Side-chain swaps in a nanobody designed against an Hpt domain

The target is an Hpt domain-containing protein from Gracilimonas.

Target sequence: MGKIDLSYLENMSGGDNAMIVEMIELFLQETPLHLDNLKEADQNSQWNKVASEAHKIKPIMLYVGLSELNLVCKKIEDNAKGDQDPELSNELIKQLEAGYKDVSGDLETKIEELR

Starting nanobody (VHH): QVQLVETGGGLVQAGGSLRLSCAASGNISSIHPMGWFRQAPGKQRELVAAIIFFDSKIYADSVKGRFTISRDNTKGSVYLQMNSLKPEDTAVYYCAAILTDATTALFTYWGRGTQVTVSS

Co-folded model of the target and the binder:
Amino acid sequence: MGKIDLSYLENMSGGDNAMIVEMIELFLQETPLHLDNLKEADQNSQWNKVASEAHKIKPIMLYVGLSELNLVCKKIEDNAKGDQDPELSNELIKQLEAGYKDVSGDLETKIEELR
Amino acid sequence: QVQLVETGGGLVQAGGSLRLSCAASGNISSIHPMGWFRQAPGKQRELVAAIIFFDSKIYADSVKGRFTISRDNTKGSVYLQMNSLKPEDTAVYYCAAILTDATTALFTYWGRGTQVTVSS
């Protein structure tokens, strides 16, 4: 289970809690949409789309300190550009989804603390 | 290595408009956050506007409705349209970009800044 780290968002916002909350809210609102796009591309064996969606999600995990999920995204992208192993792709995407679900609850709690 | 160069600053009367441009060199793409910060004399640097997660835009409350950030992905450039300028907007404006290297580390790159002066 990954630990959240908001230090990057704190530095970026100059410690403005309202901005940090807005950034976290955008993360929580947008990430599921892109995870759904990634899953759909995977199910349809659209490897170029799998690579491009994983590429988009990958750096965003770092903004909340989720280096483990960032690495999972890198593996999804590399597989899609390389071996295109559908079983590995599906397993990695399940890991990413489960990891996001675990963290989203923690981020919701953090928002309430920062308000 | 990334270099950011701001242009478009200058002197303008209150109520006027300016458009800042930030030209980026290096490997910057549409997935990298980019934004504008400003620092007024005697104050700390503050975020003005940024393009972040999935091209979402964030603005400081003091500039909402007056400033617009945009990006030209073909040029790797970011822009700040500043309308209805106030003397309080007087500051050095800095472009910033956030990139990862080959590891999981984030690096913030800063431009040298461009002076914006709004006279009453």

All structures here are computed, and every outcome is inferred from them rather than measured.

The first variant makes the swap I31V in CDR1 (numbering is sequential along each chain), where isoleucine rests against target H55, K56 and P59. The calculation finds little difference, and the starting design remains the baseline. The smaller valine keeps only K56, while binder K64 gains a salt bridge to target E22, which may offset the loss.

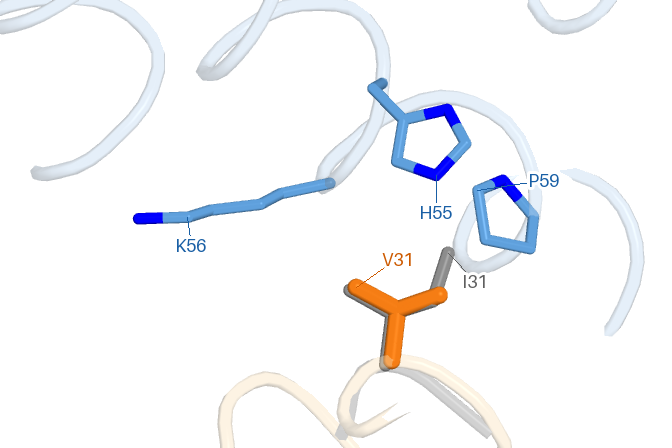
I31V beside target H55, K56 and P59, with the old side chain gray, the new one orange and target residues blue. Dashes in these pictures mark polar contacts in a single prediction; a bond that most other predictions lack is treated as absent in the text.

T108A changes a CDR3 threonine that has no lasting contact with the target. The swap is expected neither to help nor to hurt, and is not kept. Alanine makes no steady contact either, and binder I31 leaves target H55, K56 and P59, suggesting that this patch contributes little here.

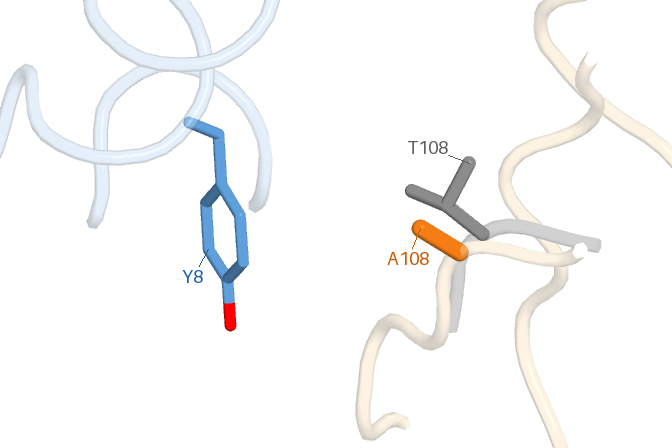
T108A near target Y8.

In CDR2, I58Y replaces an isoleucine lying against target M19, E22, M23 and L26. It is predicted to destabilize the complex. Tyrosine retains only M19, and binder I31 and L106 lose target H55 and Y63, respectively. The rigid ring probably fits this helical surface less well than a compact, branched side chain.

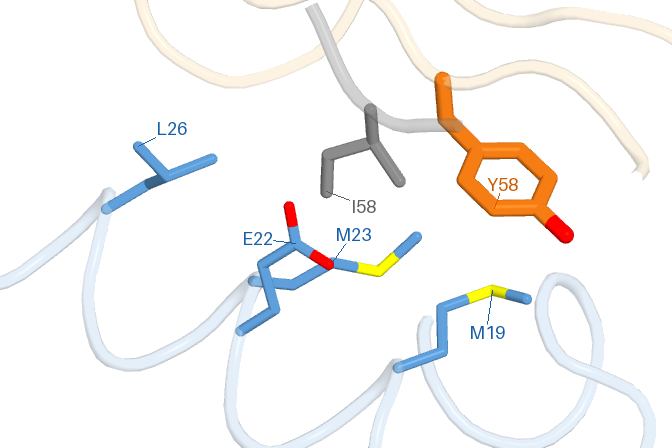
I58Y with target M19, E22, M23 and L26.

Y59F removes the hydroxyl from the next CDR2 residue, which only grazes target M19. The prediction is essentially unchanged, and the baseline stays. Phenylalanine is just as peripheral, so the hydroxyl seems unimportant, although binder I58 loses contact with target L26.

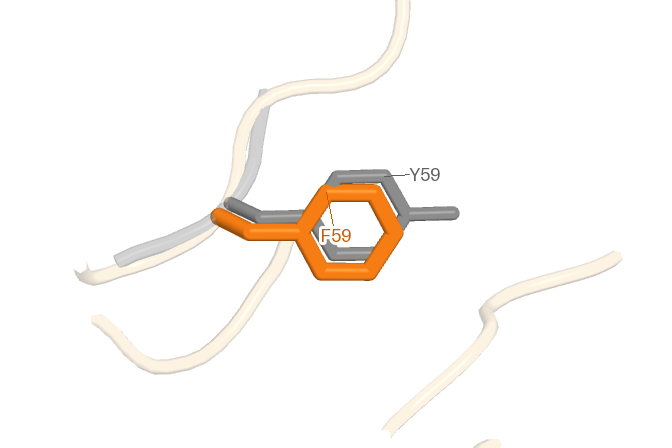
Y59F, with no target residue near enough to draw.

L106Q puts a polar amide in place of a CDR3 leucine that touches target Y8, L62 and Y63. The calculation favors this variant, which becomes the baseline. Glutamine has no steady partner, but the binder shifts: I52 meets target Y63, S56 hydrogen-bonds to target E30, and F107 reaches target Y8, while I31 loses its contacts. The benefit appears to come from this repositioning.

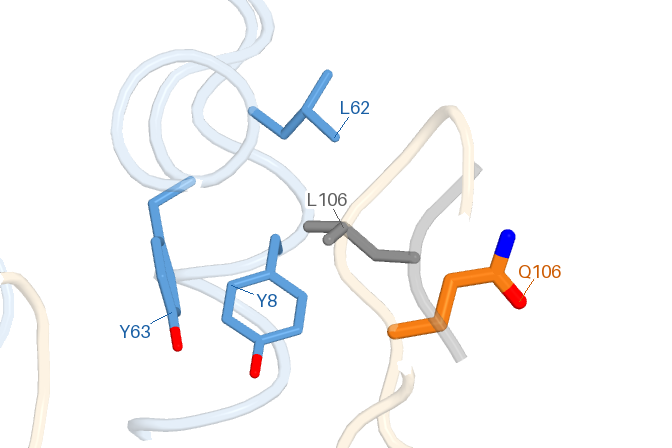
L106Q with target Y8, L62 and Y63.

Also in CDR3, T104G removes a side chain that merely brushes target L62. It is predicted to stabilize the complex and is carried forward. Glycine stays at the margin, yet the pose moves again. Binder P33 gains target Y8 and Y63, and framework L47 gains target S13, while binder I52 leaves target M12 and Y63 and binder I98 leaves Y63. Glycine's backbone freedom may let the loop settle differently.

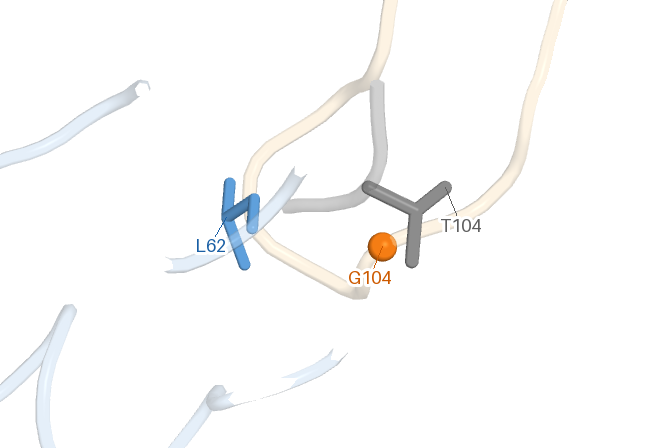
T104G beside target L62.

Q106L restores leucine where glutamine now hydrogen-bonds to target S7 and lies against Y8. The reversal is expected to hurt, so glutamine stays. Leucine recovers target Y8, L62 and Y63, but binder I98 loses its backbone hydrogen bond to Y8 and its contact with target N11, and binder T100 also leaves Y8. In this loop, that network seems worth more than leucine's packing.

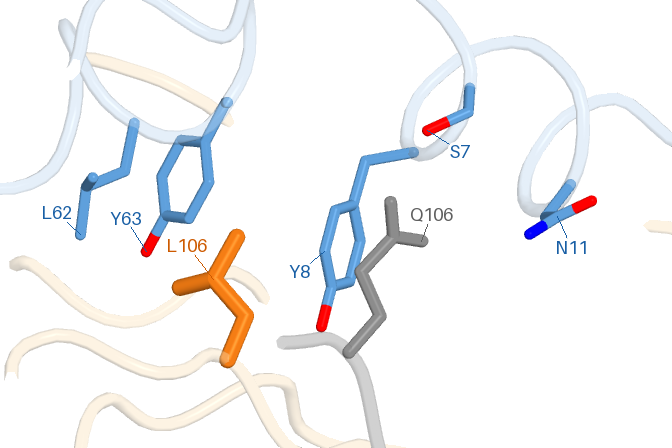
Q106L among target S7, Y8, N11, L62 and Y63.

The next variant combines I31L and P33V in CDR1 with T100N in CDR3. In the baseline, I31 touches target P59, P33 touches target Y8 and Y63, and T100 touches Y8. The calculation strongly disfavors the combination. L31 has no steady partner, V33 meets target M12 and Y63, and N100 moves to target L62. Binder I98 also loses its hydrogen bond to Y8. Withdrawal from that tyrosine is a plausible cause, though no single swap can be blamed.

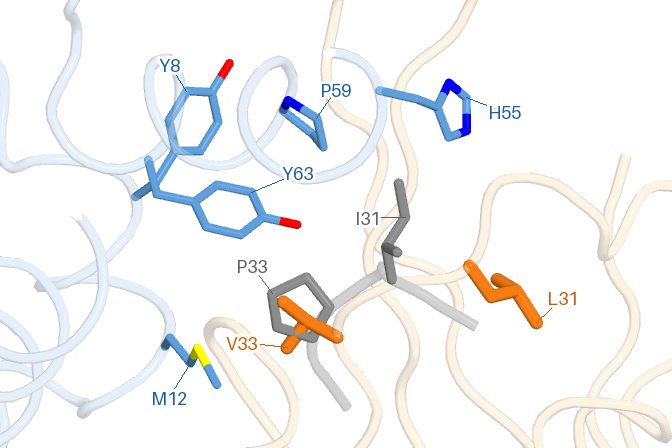
P33V and I31L with target Y8, M12, H55, P59 and Y63.

P33T, I98W and T100I change three residues that all touch target Y8. P33 also meets target Y63, while I98, in CDR3, supplies the backbone hydrogen bond and contacts target N11 and M12. The set is predicted to be about neutral and is not adopted. T33 hydrogen-bonds to Y63, both T33 and W98 rest on M12, and I100 covers target Y8, L62 and Y63. These contacts may roughly repay those given up.

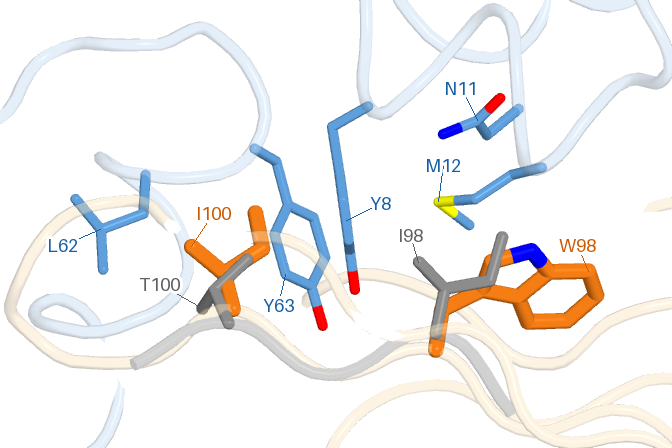
I98W and T100I with target Y8, N11, M12, L62 and Y63.

F54G deletes a CDR2 ring seated among target E30, T31, H34, I57 and I60. A large destabilization is predicted. Glycine holds none of these contacts, and the losses spread, with binder F53 leaving target L9 and binder P33 leaving target Y8. The ring probably acts as an anchor, burying nonpolar surface between target helices.

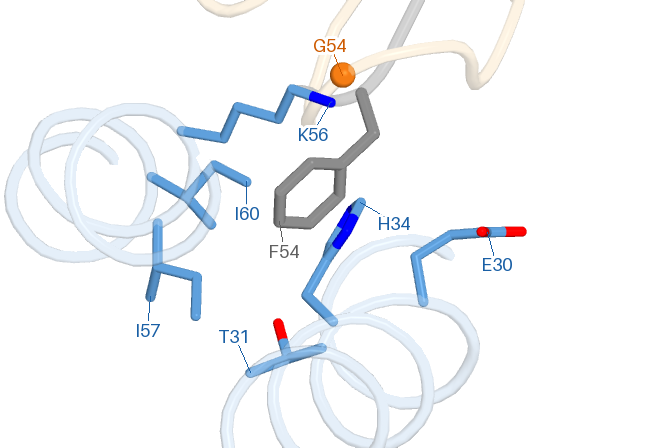
F54G amid target E30, T31, H34, K56, I57 and I60.

I31L, I58K and I98H alter all three loops. The isoleucines contact, in turn, target P59, the target patch of M19, E22, M23 and L26, and target Y8, N11 and M12. Together the swaps are expected to hurt badly. L31 adds target H55 and a backbone hydrogen bond to target Y63. K58 forms a salt bridge with E22 but abandons M23 and L26, and H98 loses N11 and the hydrogen bond to Y8. Lost hydrophobic packing may outweigh the new polar bonds, but the swaps are not tested separately.

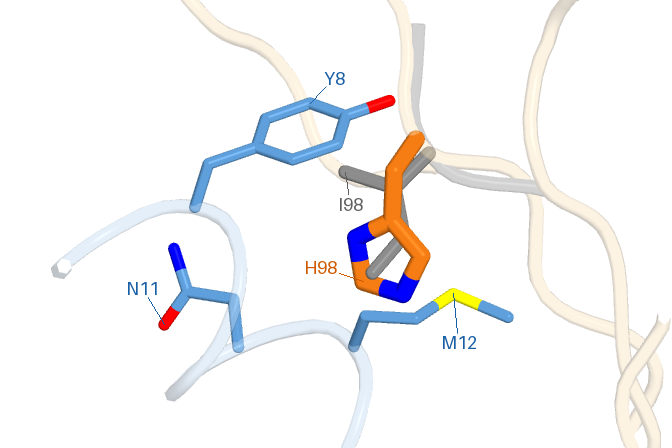
I98H with target Y8, N11 and M12.

Within CDR3, D101E, A105P and Q106L come together. D101 only skims target L62, A105 has no steady partner, and Q106 engages target S7 and Y8. This variant is predicted to stabilize the complex, and all three swaps enter the baseline. In a shifted pose, E101 forms a salt bridge with target K58, although the like-charged target E77 is close, and L106 lies against target Y8, L62 and Y63. Binder M34 and I52 gain target M12 as binder F37 leaves it, and I52 replaces binder P33 on Y63. P105 makes no lasting contact but may stiffen the loop. Since Q106L alone is disfavored, leucine's value seems to depend on one or both accompanying swaps.

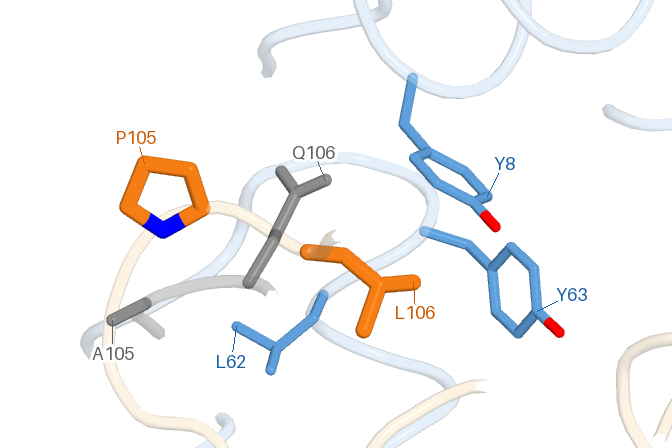
Q106L and A105P with target Y8, L62 and Y63, the old binder overlaid on the new pose.

T100I replaces a CDR3 threonine now in only glancing contact with target H55, K58 and P59. The calculation disfavors it by a wide margin. Isoleucine settles on target P59 and Y63, but three binder-to-target links disappear: M34 with M12, I52 with Y63, and the hydrogen bond from S56 to E30. The larger side chain may gain its local packing by disturbing the other loops.

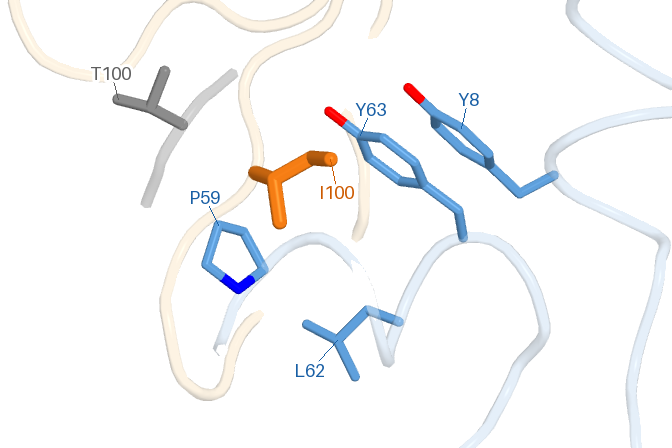
T100I with target Y8, P59, L62 and Y63, the old binder overlaid on the new pose.

L106F introduces an aromatic ring where leucine meets target Y8, L62 and Y63. It is expected to hurt considerably. Phenylalanine keeps only Y8, and binder I52 and I98 both lose Y63, although binder P33 picks it up. Hydrophobicity alone is apparently insufficient, and leucine's shape may suit this loop better.

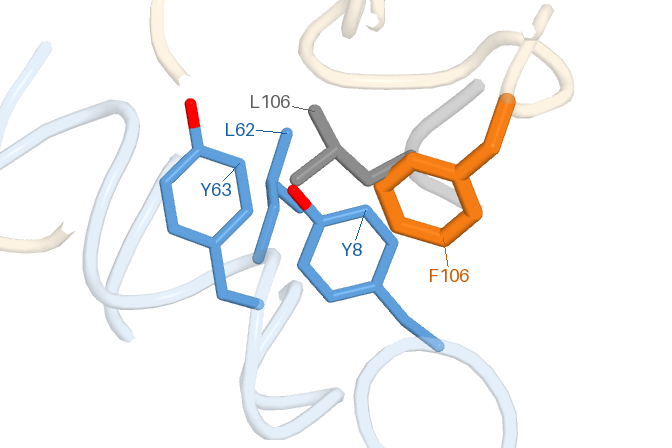
L106F beside target Y8, L62 and Y63.

Another variant joins S29D, S56K and T108R. S29, in CDR1, has no steady contact; S56, in CDR2, touches target L26 and hydrogen-bonds to E30; and T108 now hydrogen-bonds to target Y8. The three are predicted to destabilize the complex greatly. D29 remains unengaged, K56 forms a salt bridge with E30, and R108 trades Y8 for a hydrogen bond to the backbone of target N11. The pose shifts, separating binder M34 from target M12 and binder I52 from target Y63. The longer side chains may displace the binder, though their individual effects are unresolved.

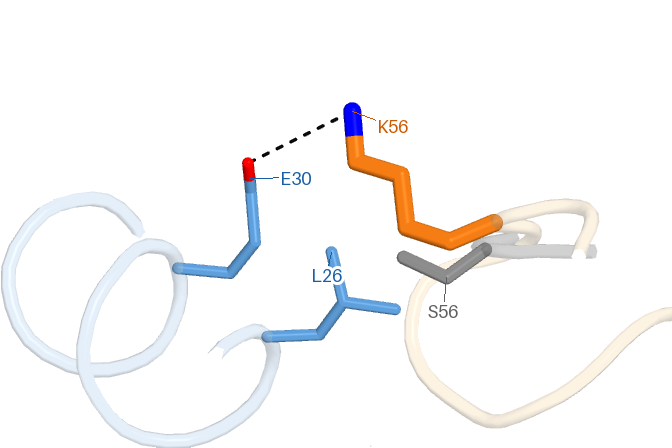
S56K with target L26 and E30.

I58Y is tried on the present baseline, where isoleucine still spans target M19, E22, M23 and L26. Here the calculation strongly disfavors it. Tyrosine reaches only M19 and E22, and binder L47 loses M19, despite gains elsewhere such as a backbone hydrogen bond from binder T100 to target N70. Every replacement tried at position 58 gives up M23 and L26, which points to a close fit for isoleucine.

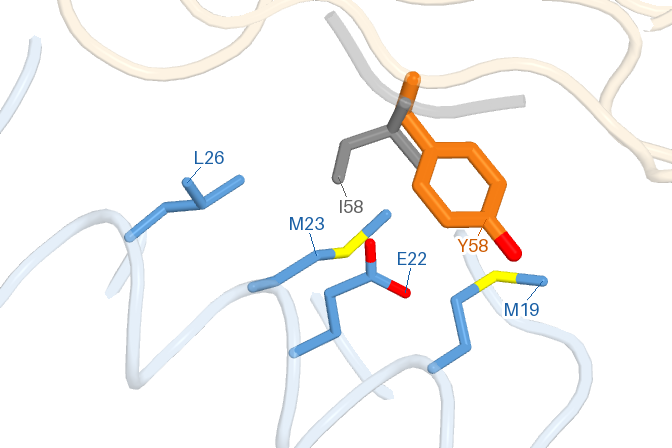
I58Y against target M19, E22, M23 and L26.

L106R places a long, charged side chain at the leucine's site on target Y8, L62 and Y63. The complex is predicted to be much less stable. Arginine finds no steady partner, the pose moves, and binder M34, I52 and S56 lose their links to target M12, Y63 and E30. Glutamine is favored here in an earlier loop, so the likely problem is the loss of packing on which this particular pose relies.

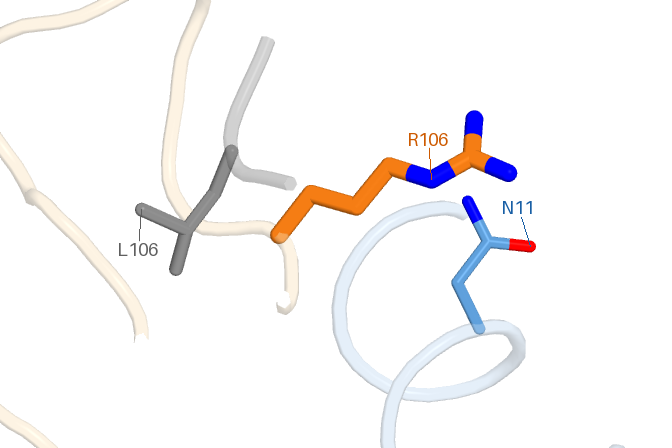
L106R near target N11, the old binder overlaid on the new pose.

T100D puts a negative charge where threonine lightly touches target H55, K58 and P59. The swap is expected to hurt substantially. Aspartate rests on P59 without forming a salt bridge to K58, binder I52 and I98 leave target Y63, and binder M34 leaves target M12. With isoleucine also disfavored, this pose seems to suit a small, neutral residue at position 100.

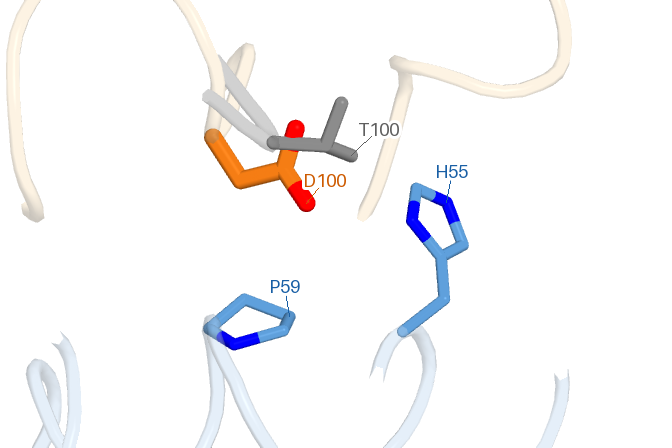
T100D beside target H55 and P59.

T108V exchanges hydroxyl for methyl in the CDR3 threonine that hydrogen-bonds to target Y8. The calculation heavily disfavors it. Valine makes no steady contact, and binder M34, I52 and S56 again lose their links to target M12, Y63 and E30. As the two side chains are similar in size, the hydrogen bond probably helps hold this pose. The starting design lacks that bond, which would explain why T108A is neutral there.

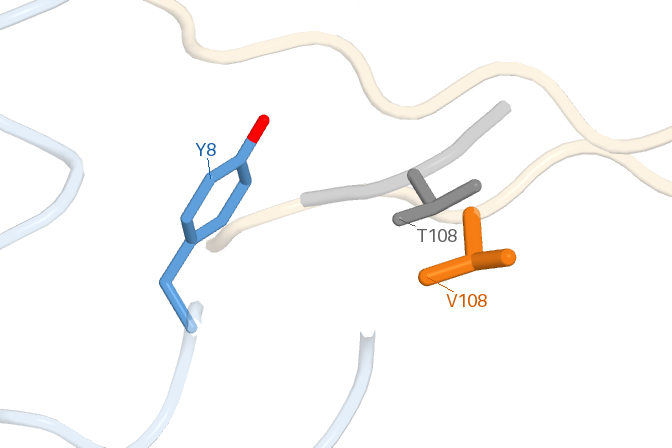
T108V near target Y8.

The best design overall carries D101E, T104G and A105P, with position 106 returned to leucine. The calculation favors it far above the start, and its interface is modelled with confidence.

Final nanobody: QVQLVETGGGLVQAGGSLRLSCAASGNISSIHPMGWFRQAPGKQRELVAAIIFFDSKIYADSVKGRFTISRDNTKGSVYLQMNSLKPEDTAVYYCAAILTEATGPLFTYWGRGTQVTVSS

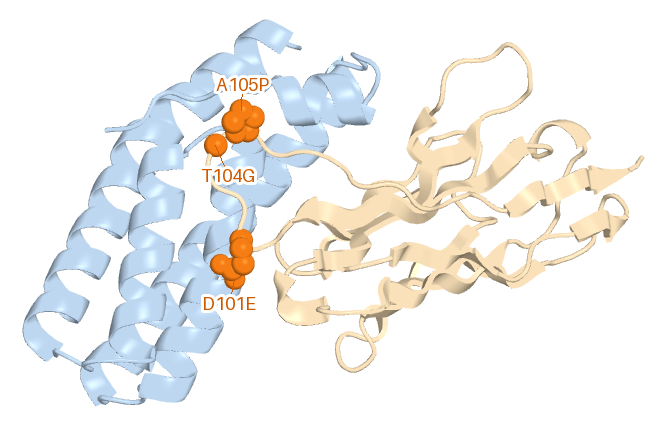
The final complex, with the target pale blue, the binder pale orange and side chains that differ from the start as orange spheres.

The predictions favor a binder built around a hydrophobic CDR2. Aromatic F53 covers target M23, L26, F27, I60 and Y63, F54 sits among target E30, T31, H34, K56, I57 and I60, and branched I58 follows the target helix from M19 to L26. Nonpolar binder M34, L47 and I52 gather on target M12, I52 and I98 meet target Y63, and a small hydroxyl side chain at position 56 bonds to target E30.

In CDR3, they favor glycine at 104 and the combination of E101, P105 and L106, which pairs an acid with target K58 and lays leucine on target Y8, L62 and Y63. In that setting, threonine is preferred at both 100 and 108. They argue against removing the ring at 54, putting tyrosine at 58, placing phenylalanine or arginine at 106, using isoleucine or aspartate at 100, and losing the hydroxyl at 108. A new salt bridge does not ensure a predicted gain when packing is lost, and a preference seen in one pose needs rechecking once the loop changes.